The starting design was a 64-residue minibinder modelled against a tripartite tricarboxylate transporter substrate binding protein from Pseudomonadota.

Target sequence: MNRSAILLGALLASGASVTWAQSSYPSHPITLIVPFAAGSGTDIGARVLAKDMSDILKAPVIVENKPGANGALGSATAARAKPDGYTLLVGSATTNAVNFSFFPSKLGYEPKSFDVVAGVGTSPISLYIGTSAKWRNLADLLAYGKAHPGQLRCGSGNSVTQVSCELFYKLTGIDATTIPYKSNPQSLTDLAGGHIDFAFSDASVAKTFLDTKKISPIAVAAPKRYPATPEVPTFVEQGVAGLEVTAWTAVFAPTGTPAPVIQKLHAAVLKSSHSPESVQLRASSGTQPLELNREESSHFVKEEIKRWEAYVKSSGVKPE

Starting design: MAYFDTKGKTPEDLRIELNVEPFSDSTYAAFAARHGGDPRARRRFNRARARRAMIREILREHEA

Co-folded model of the target and the binder:
Amino acid sequence: MNRSAILLGALLASGASVTWAQSSYPSHPITLIVPFAAGSGTDIGARVLAKDMSDILKAPVIVENKPGANGALGSATAARAKPDGYTLLVGSATTNAVNFSFFPSKLGYEPKSFDVVAGVGTSPISLYIGTSAKWRNLADLLAYGKAHPGQLRCGSGNSVTQVSCELFYKLTGIDATTIPYKSNPQSLTDLAGGHIDFAFSDASVAKTFLDTKKISPIAVAAPKRYPATPEVPTFVEQGVAGLEVTAWTAVFAPTGTPAPVIQKLHAAVLKSSHSPESVQLRASSGTQPLELNREESSHFVKEEIKRWEAYVKSSGVKPE
Amino acid sequence: MAYFDTKGKTPEDLRIELNVEPFSDSTYAAFAARHGGDPRARRRFNRARARRAMIREILREHEA
Repeated sequence: MNRSAILLGALLASGASVTWAQSSYPSHPITLIVPFAAGSGTDIGARVLAKDMSDILKAPVIVENKPGANGALGSATAARAKPDGYTLLVGSATTNAVNFSFFPSKLGYEPKSFDVVAGVGTSPISLYIGTSAKWRNLADLLAYGKAHPGQLRCGSGNSVTQVSCELFYKLTGIDATTIPYKSNPQSLTDLAGGHIDFAFSDASVAKTFLDTKKISPIAVAAPKRYPATPEVPTFVEQGVAGLEVTAWTAVFAPTGTPAPVIQKLHAAVLKSSHSPESVQLRASSGTQPLELNREESSHFVKEEIKRWEAYVKSSGVKPE
Repeated sequence: MAYFDTKGKTPEDLRIELNVEPFSDSTYAAFAARHGGDPRARRRFNRARARRAMIREILREHEA
């Protein structure tokens, strides 16, 4: 019995199978699961990405919104999908960092459920007020809040902005209540209508409300001002240290997705960051690209999980 | 159960929703203690509580 001939035959068959599978990808539509509602910051970025990826990969790339449970429903769905490159998650600081500390169990997914394909972008988190508010800047808001304990309401549309509200109270000493919403657009709608007093949100969501002049930014939760909004001071410039929060998005694949598929997806996402549509989104919303190689992307997410664990702890917010 | 849409959700999806829903009983109790006179916020919390109750009933019937 010739064992060398059998082994050589098996190697050739395996090599042909791997090569054929890689060269045929993608062969049908790719679904990007967006775990938040249409019009959310994650959705806005994902729709530009899907358009660009479709052009680059020569296959339809479809956005499917699966909102609910702070993005856990869509994320858990993606985590259970076949690891074949046809179902991906557009994840974020909320779903892939904050949620692990904010809800330490019972999410239906965990950090090891995914491999990071590529970073997409970062968006500044800012504090917004309604243009009809009694206050015009952070100093006025803080003075009013201290004079009227328990009266003010902060809107939050996800765990990132919920922790931001609570951390803001801790750092400033104001006595206010966080009002949870299913999304940042819903929170900003109520802010614009005068039903809440301030809200944290990402810049991409806020863009539409700023264009209608219903809300105004009063502080940026970043170490430096953003070039797109140079008139908006940071929290640090206004005497509030320790409130530096960034919304980010990245593409995730279910663990077990073949490395050649991940590499093709990674290259497509990075190429999309240079498209005219991506450049325009950044110019209009103040977002920045998150261009990291695959190793850097994995490291970034791990560090974000640690960073948000520290923020959840220092905010004093306790999970249910 | 006829009064809200759970189509396309598995029992596990519904359990996740109960565990991470932003209108938890403790959130509602804290809000009501401070802002009980805000009818817009009260309606939102009452709808969330009604939804949670319906999910619990669906899961109870499914597991029976």

All structures and binding effects described here were computed, not measured.

On the binder's first helix, Ile16 nestled among target Ala72, Leu73, Leu107 and Gly108, while Asp13 formed a salt bridge with target Arg80. The following loop laid Pro22 and Phe23 over target Pro180. Further along, binder Arg34 paired with target Asp175, binder Asp38 with target Arg153, and binder Arg40 and Arg44 with target Asp190. Each variant was made from, and compared with, the best design so far, called the template.

## V20A and A41L

Together, V20A and A41L greatly improved predicted binding. The smaller Ala20 kept valine's contacts with target Ala69 and Phe103. On the third helix, Ala41 had lacked a steady partner, whereas leucine reached target Arg153 and Ile179. The added nonpolar packing plausibly helped, though neither mutation was tried alone. Both were carried forward.

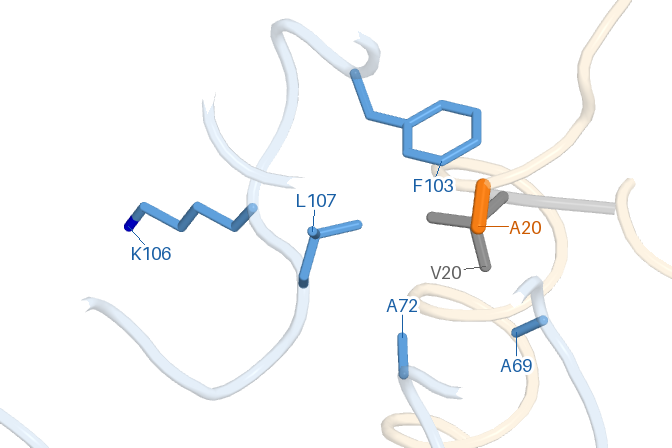
V20A is shown with the old side chain in gray, the new one in orange, and target Ala69, Ala72, Phe103, Lys106 and Leu107 in blue. Dashes in these pictures mark polar contacts in a single prediction; the text goes by what most predictions agree on, which may be fewer bonds.

## R44M

When R44M was introduced, modelled binding stayed about the same. Methionine gave up this third-helix arginine's salt bridge to target Asp190 and hydrogen bond to the target Pro180 backbone, but still lay against target Tyr181 and added Ile179. The polar bonds were apparently dispensable, or offset by the new packing. The template was unchanged.

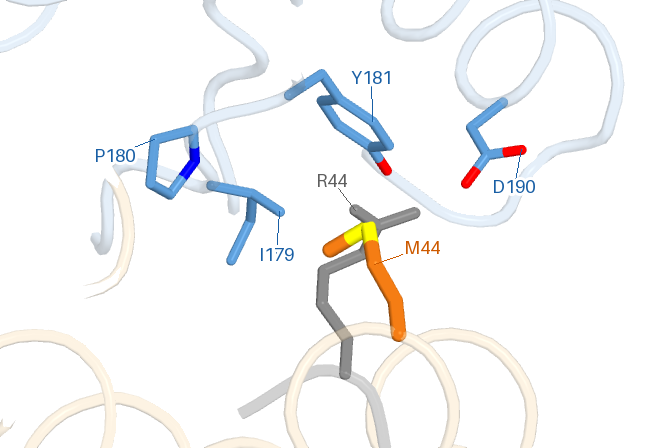
R44M is shown beside target Ile179, Pro180, Tyr181 and Asp190.

## N19W and L41H

With N19W and L41H, the predicted interaction was severely undermined. On the first helix, tryptophan rested on target Lys106 but lost asparagine's hydrogen bond to that residue's backbone. Binder His41 kept leucine's contact with target Ile179 but not with Arg153. Either the missing bond or a polar ring in place of leucine could have been costly, and neither mutation was kept.

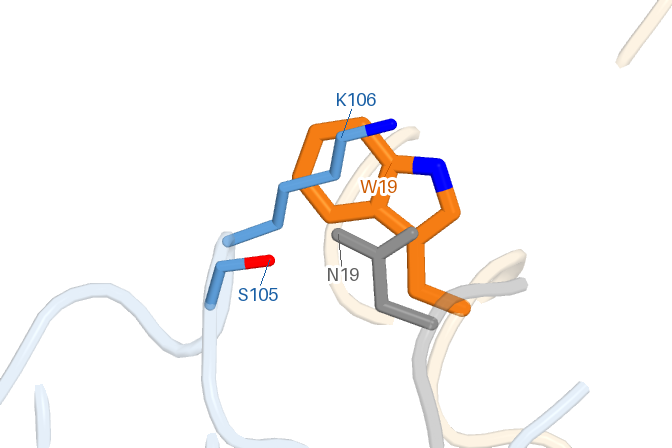
N19W is shown beside target Ser105 and Lys106.

## N19L

As a variant of the template, N19L was a weaker predicted binder and was dropped. Like tryptophan, leucine touched target Lys106 while losing the backbone hydrogen bond and the contact with target Ser105. This suggested that a small polar amide suited this target loop better than a hydrophobic side chain.

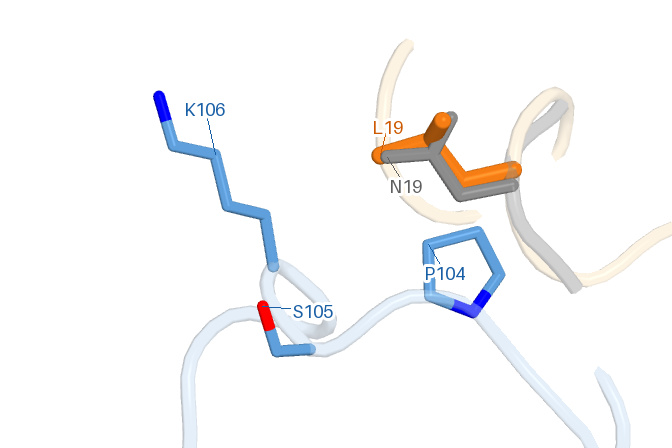
N19L is shown with target Pro104, Ser105 and Lys106.

## E12F and S26E

For E12F with S26E, the computed verdict was much weaker binding. Binder Glu12, on the first helix, had only grazed target Gly108, as Ser26, on the second, had grazed target Glu320. The variant could not be placed reliably on the target, so no new contacts could explain the loss. It was discarded.

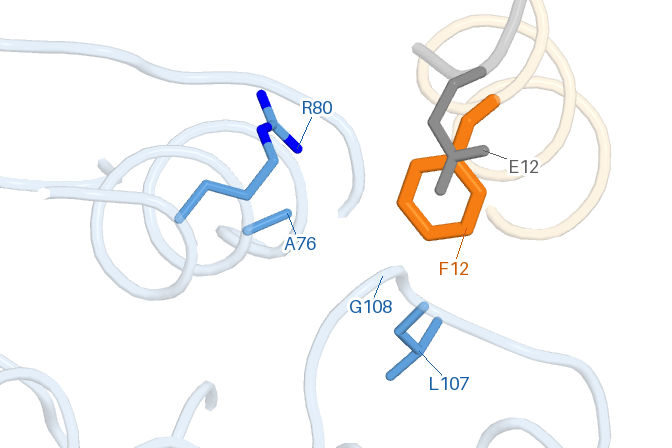
E12F is overlaid on the earlier design's pose, near target Ala76, Arg80, Leu107 and Gly108.

## T27S and R40M

The variant with T27S and R40M was expected to bind less tightly than the template, which stayed in place. Binder position 27 only brushed target Glu320 with either side chain. Met40 still leaned on target His195 but lost arginine's hydrogen bond to it and the salt bridge to target Asp190, and binder Leu41 lost its packing. These third-helix losses offered a likely explanation, although T27S could not be excluded.

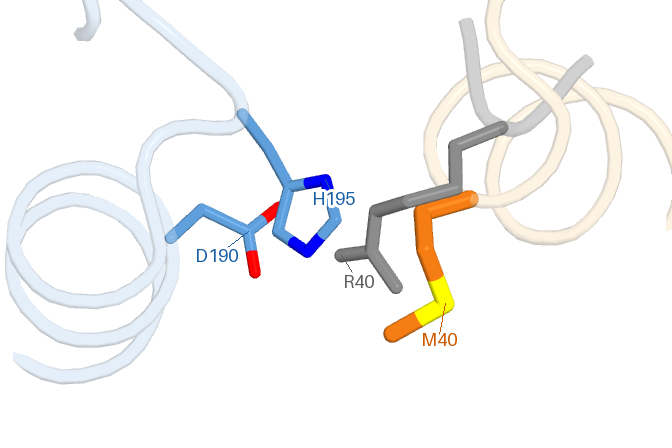
R40M is shown with target Asp190 and His195.

## R34M and D38Q

R34M and D38Q together sharply reduced predicted binding. Binder Arg34, on the second helix, lost its salt bridge to target Asp175, its hydrogen bond to Thr177 and its contact with Gly150. In the binder's next loop, neutral Gln38 could not replace aspartate's salt bridge to target Arg153. Charge pairing probably mattered at one or both sites, and the charged residues stayed.

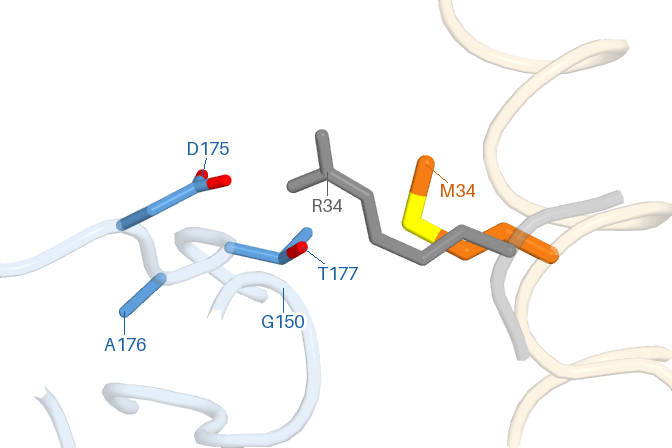
R34M is shown with target Gly150, Asp175, Ala176 and Thr177.

## E21G

When E21G was introduced into the binder's first loop, modelled binding improved. Glutamate had scarcely reached target Phe103, and glycine only skimmed that residue, Ala69 and Asn70, so direct contacts explained little. Elsewhere, binder Thr27 and Phe45 gained contact with target Pro180 as binder Pro22 lost it, and binder His35 gained a hydrogen bond to the target Gly150 backbone. Glycine's flexibility may have let the binder settle differently. This variant became the template.

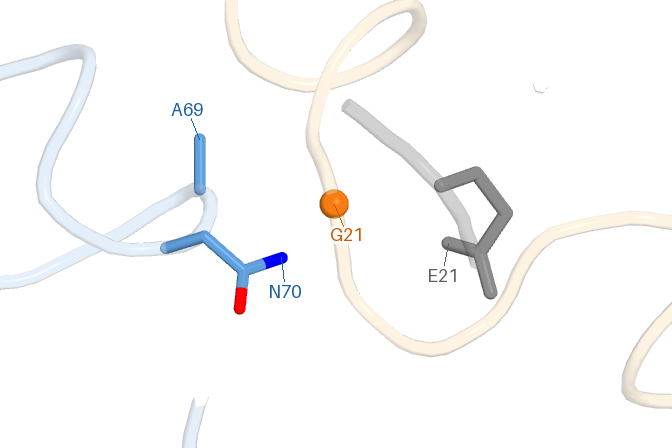
E21G is shown near target Ala69 and Asn70.

## S24H and F45W

S24H combined with F45W undermined the predicted interaction. Loop residue His24 met target Glu320 as serine had, and third-helix Trp45 met target Pro180 as phenylalanine had. The larger side chains found no new partners, while binder Thr27 lost its hold on Pro180, perhaps through crowding. Neither was adopted.

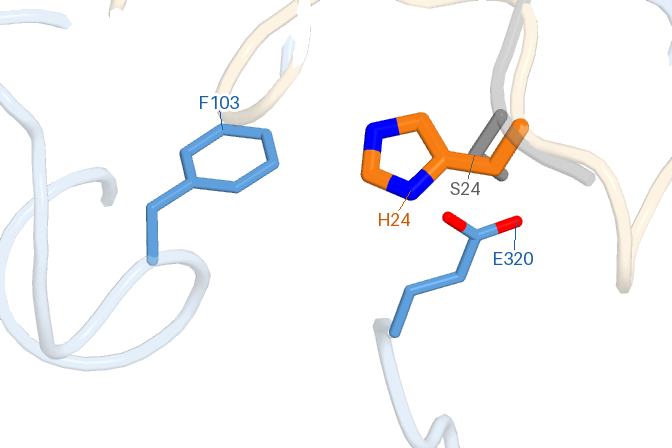
S24H is shown with target Phe103 and Glu320.

## E12F and S26E with Gly21

On the template containing Gly21, E12F with S26E gave a far weaker predicted binder and was again discarded. This time a pose was available. Phe12 went beyond glutamate's light touch to lie against target Arg80 and Gly108, but Glu26 put a negative charge near target Glu320, where serine had been neutral. Repulsion may have outweighed the added packing, though the two mutations were never separated.

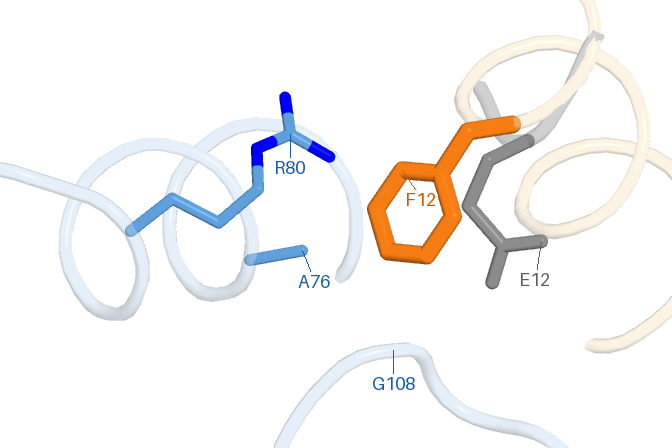
E12F is shown with target Ala76, Arg80 and Gly108.

## G21P and A30R

For G21P with A30R, the prediction was greatly weakened binding. Pro21 engaged more than glycine had, touching target Phe102, Phe103 and Pro104 and making a backbone hydrogen bond to target Asn70, but binder Ala20 lost its own bond to Asn70. Second-helix Arg30 found no steady partner where alanine had grazed target Thr177. The contacts did not explain so large a loss, although proline may have strained the loop. The template stood.

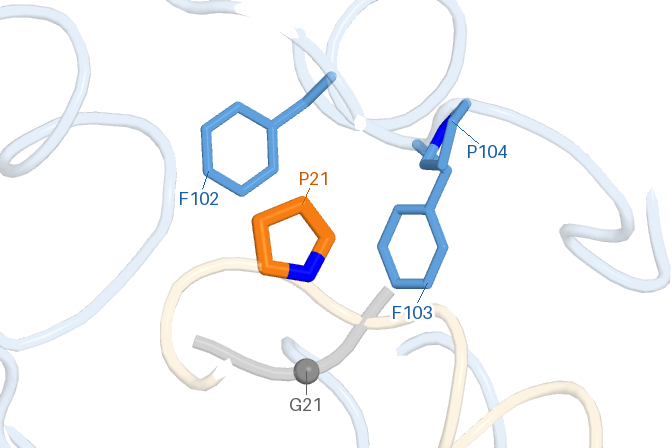
G21P is shown with the old binder overlaid on the new pose, beside target Phe102, Phe103 and Pro104.

## I16Q

The I16Q variant was expected to bind far less tightly and was rejected. Isoleucine had occupied the nonpolar patch of target Ala72, Leu73, Leu107 and Gly108, and with glutamine no trustworthy pose emerged. Burying an amide among such groups is costly, so Ile16 probably served as a hydrophobic anchor.

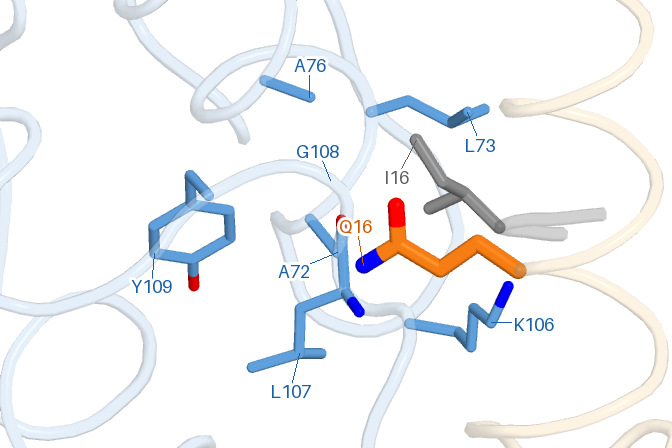
I16Q is overlaid on the earlier design's pose, among target residues including Ala72, Leu73, Leu107 and Gly108.

## E12G and D13F

E12G together with D13F cut predicted binding steeply and left the pose uncertain. Phenylalanine could not reproduce aspartate's salt bridge to target Arg80, and glycine, replacing a glutamate that hardly met the target, may have destabilized the first helix. Neither mutation was carried forward.

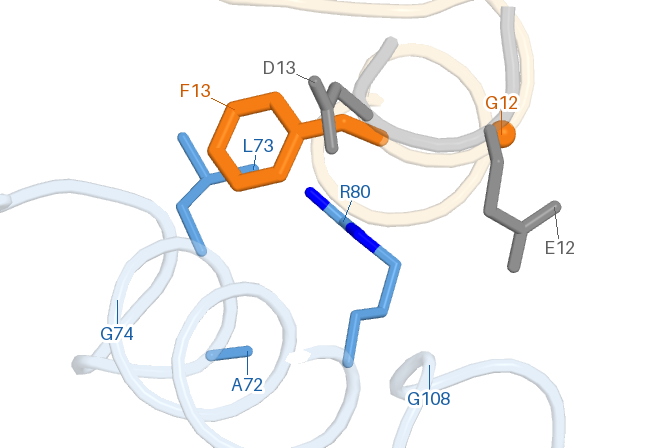
D13F and E12G are overlaid on the earlier design's pose, near target Ala72, Leu73, Gly74, Arg80 and Gly108.

## D13V

When D13V was introduced alone, modelled binding weakened. The salt bridge to target Arg80 gave way to a glancing contact with target Leu73, suggesting that a nonpolar group was a poor exchange for an acid here. Asp13 was retained.

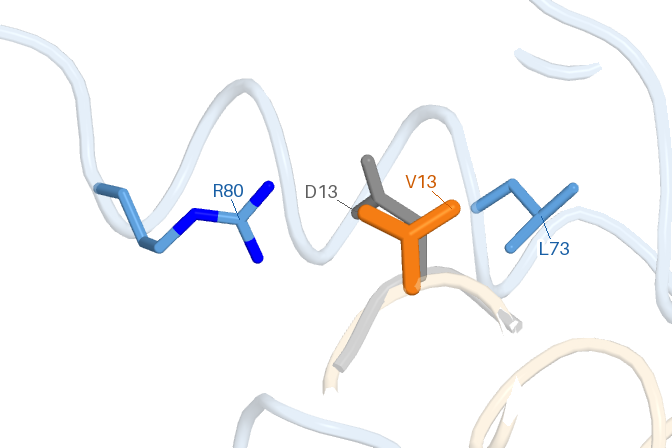
D13V is shown with target Leu73 and Arg80.

## D13E and R44M

D13E and R44M left the predicted interaction essentially undisturbed. Met44 rested on target Tyr181 as arginine had. Glu13 lost the salt bridge to target Arg80 and only brushed target Leu73 and Thr77. Set beside D13V, this hinted that negative charge or polarity mattered more than the exact pairing. The template did not change.

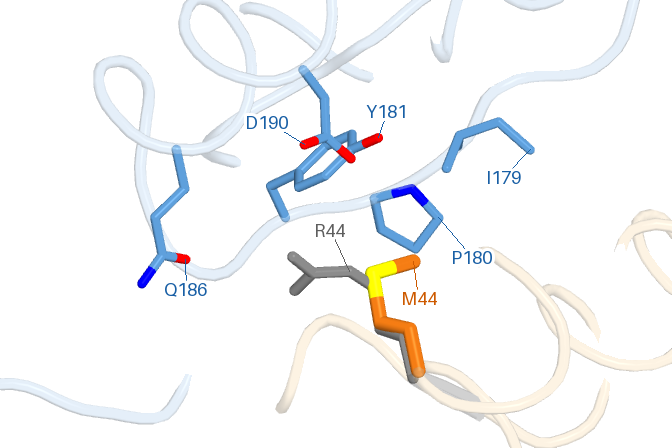
R44M is shown with target Ile179, Pro180, Tyr181, Gln186 and Asp190.

## F23Y and R40H

The variant with F23Y and R40H was a stronger predicted binder than the template, and both mutations were kept. Tyr23 preserved phenylalanine's contact with target Pro180 and added a hydrogen bond to its backbone. In this template, Arg40 had touched and hydrogen bonded to target His195, whereas His40 lay against both His195 and target Asp190 and bonded to the latter. Either ring, or both, may have helped by combining packing with a polar bond.

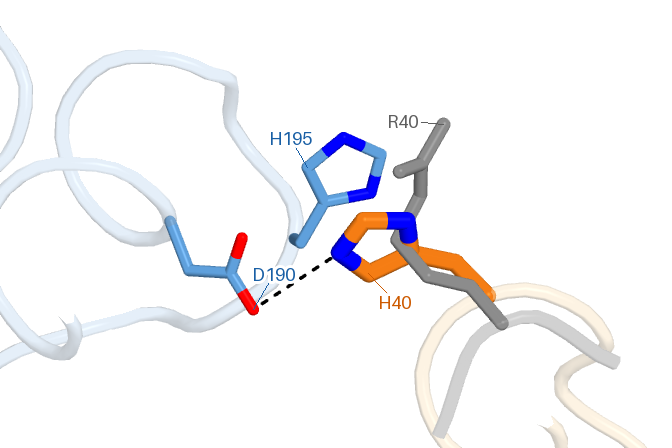
R40H is shown with target Asp190 and His195.

## The final design

The best design carried V20A, E21G, F23Y, R40H and A41L. It was predicted to bind far better than the starting design, with a confidently modelled interface.

Final sequence: MAYFDTKGKTPEDLRIELNAGPYSDSTYAAFAARHGGDPHLRRRFNRARARRAMIREILREHEA

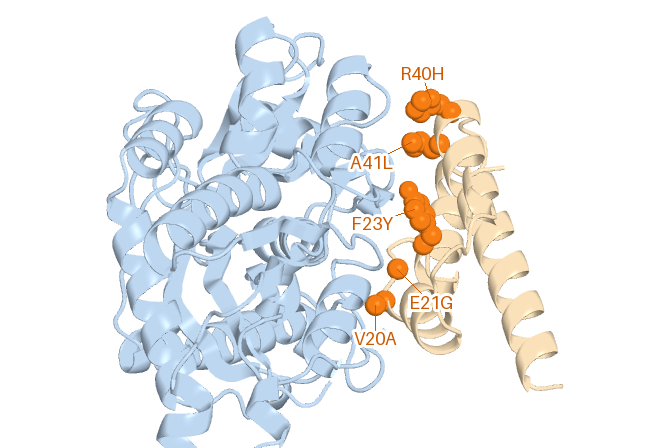
The whole final complex is shown with the target in pale blue, the binder in pale orange and the side chains that differ from the start as orange spheres.

On the binder's first helix, the predictions favored hydrophobic Ile16 against target Leu73 and Leu107, an acid at position 13 near target Arg80, and Asn19 beside target Lys106, with alanine sufficing at 20. In the loop, they favored glycine at 21 and an aromatic ring at 23 over target Pro180. The best designs kept Arg34 and Asp38 opposite target Asp175 and Arg153, a hydrogen-bonding residue at 40 near target Asp190 and His195, and Leu41 on target Ile179. The evidence for positions 20, 23, 34, 38, 40 and 41 came only from paired mutations. Position 44 accepted arginine or methionine.

The predictions disfavored a polar amide at binder position 16 and hydrophobic replacements at 13 or 19. Paired mutations also cautioned against neutralizing 34 and 38 together, placing an acid at 26 near target Glu320, putting proline at 21, or enlarging both 24 and 45.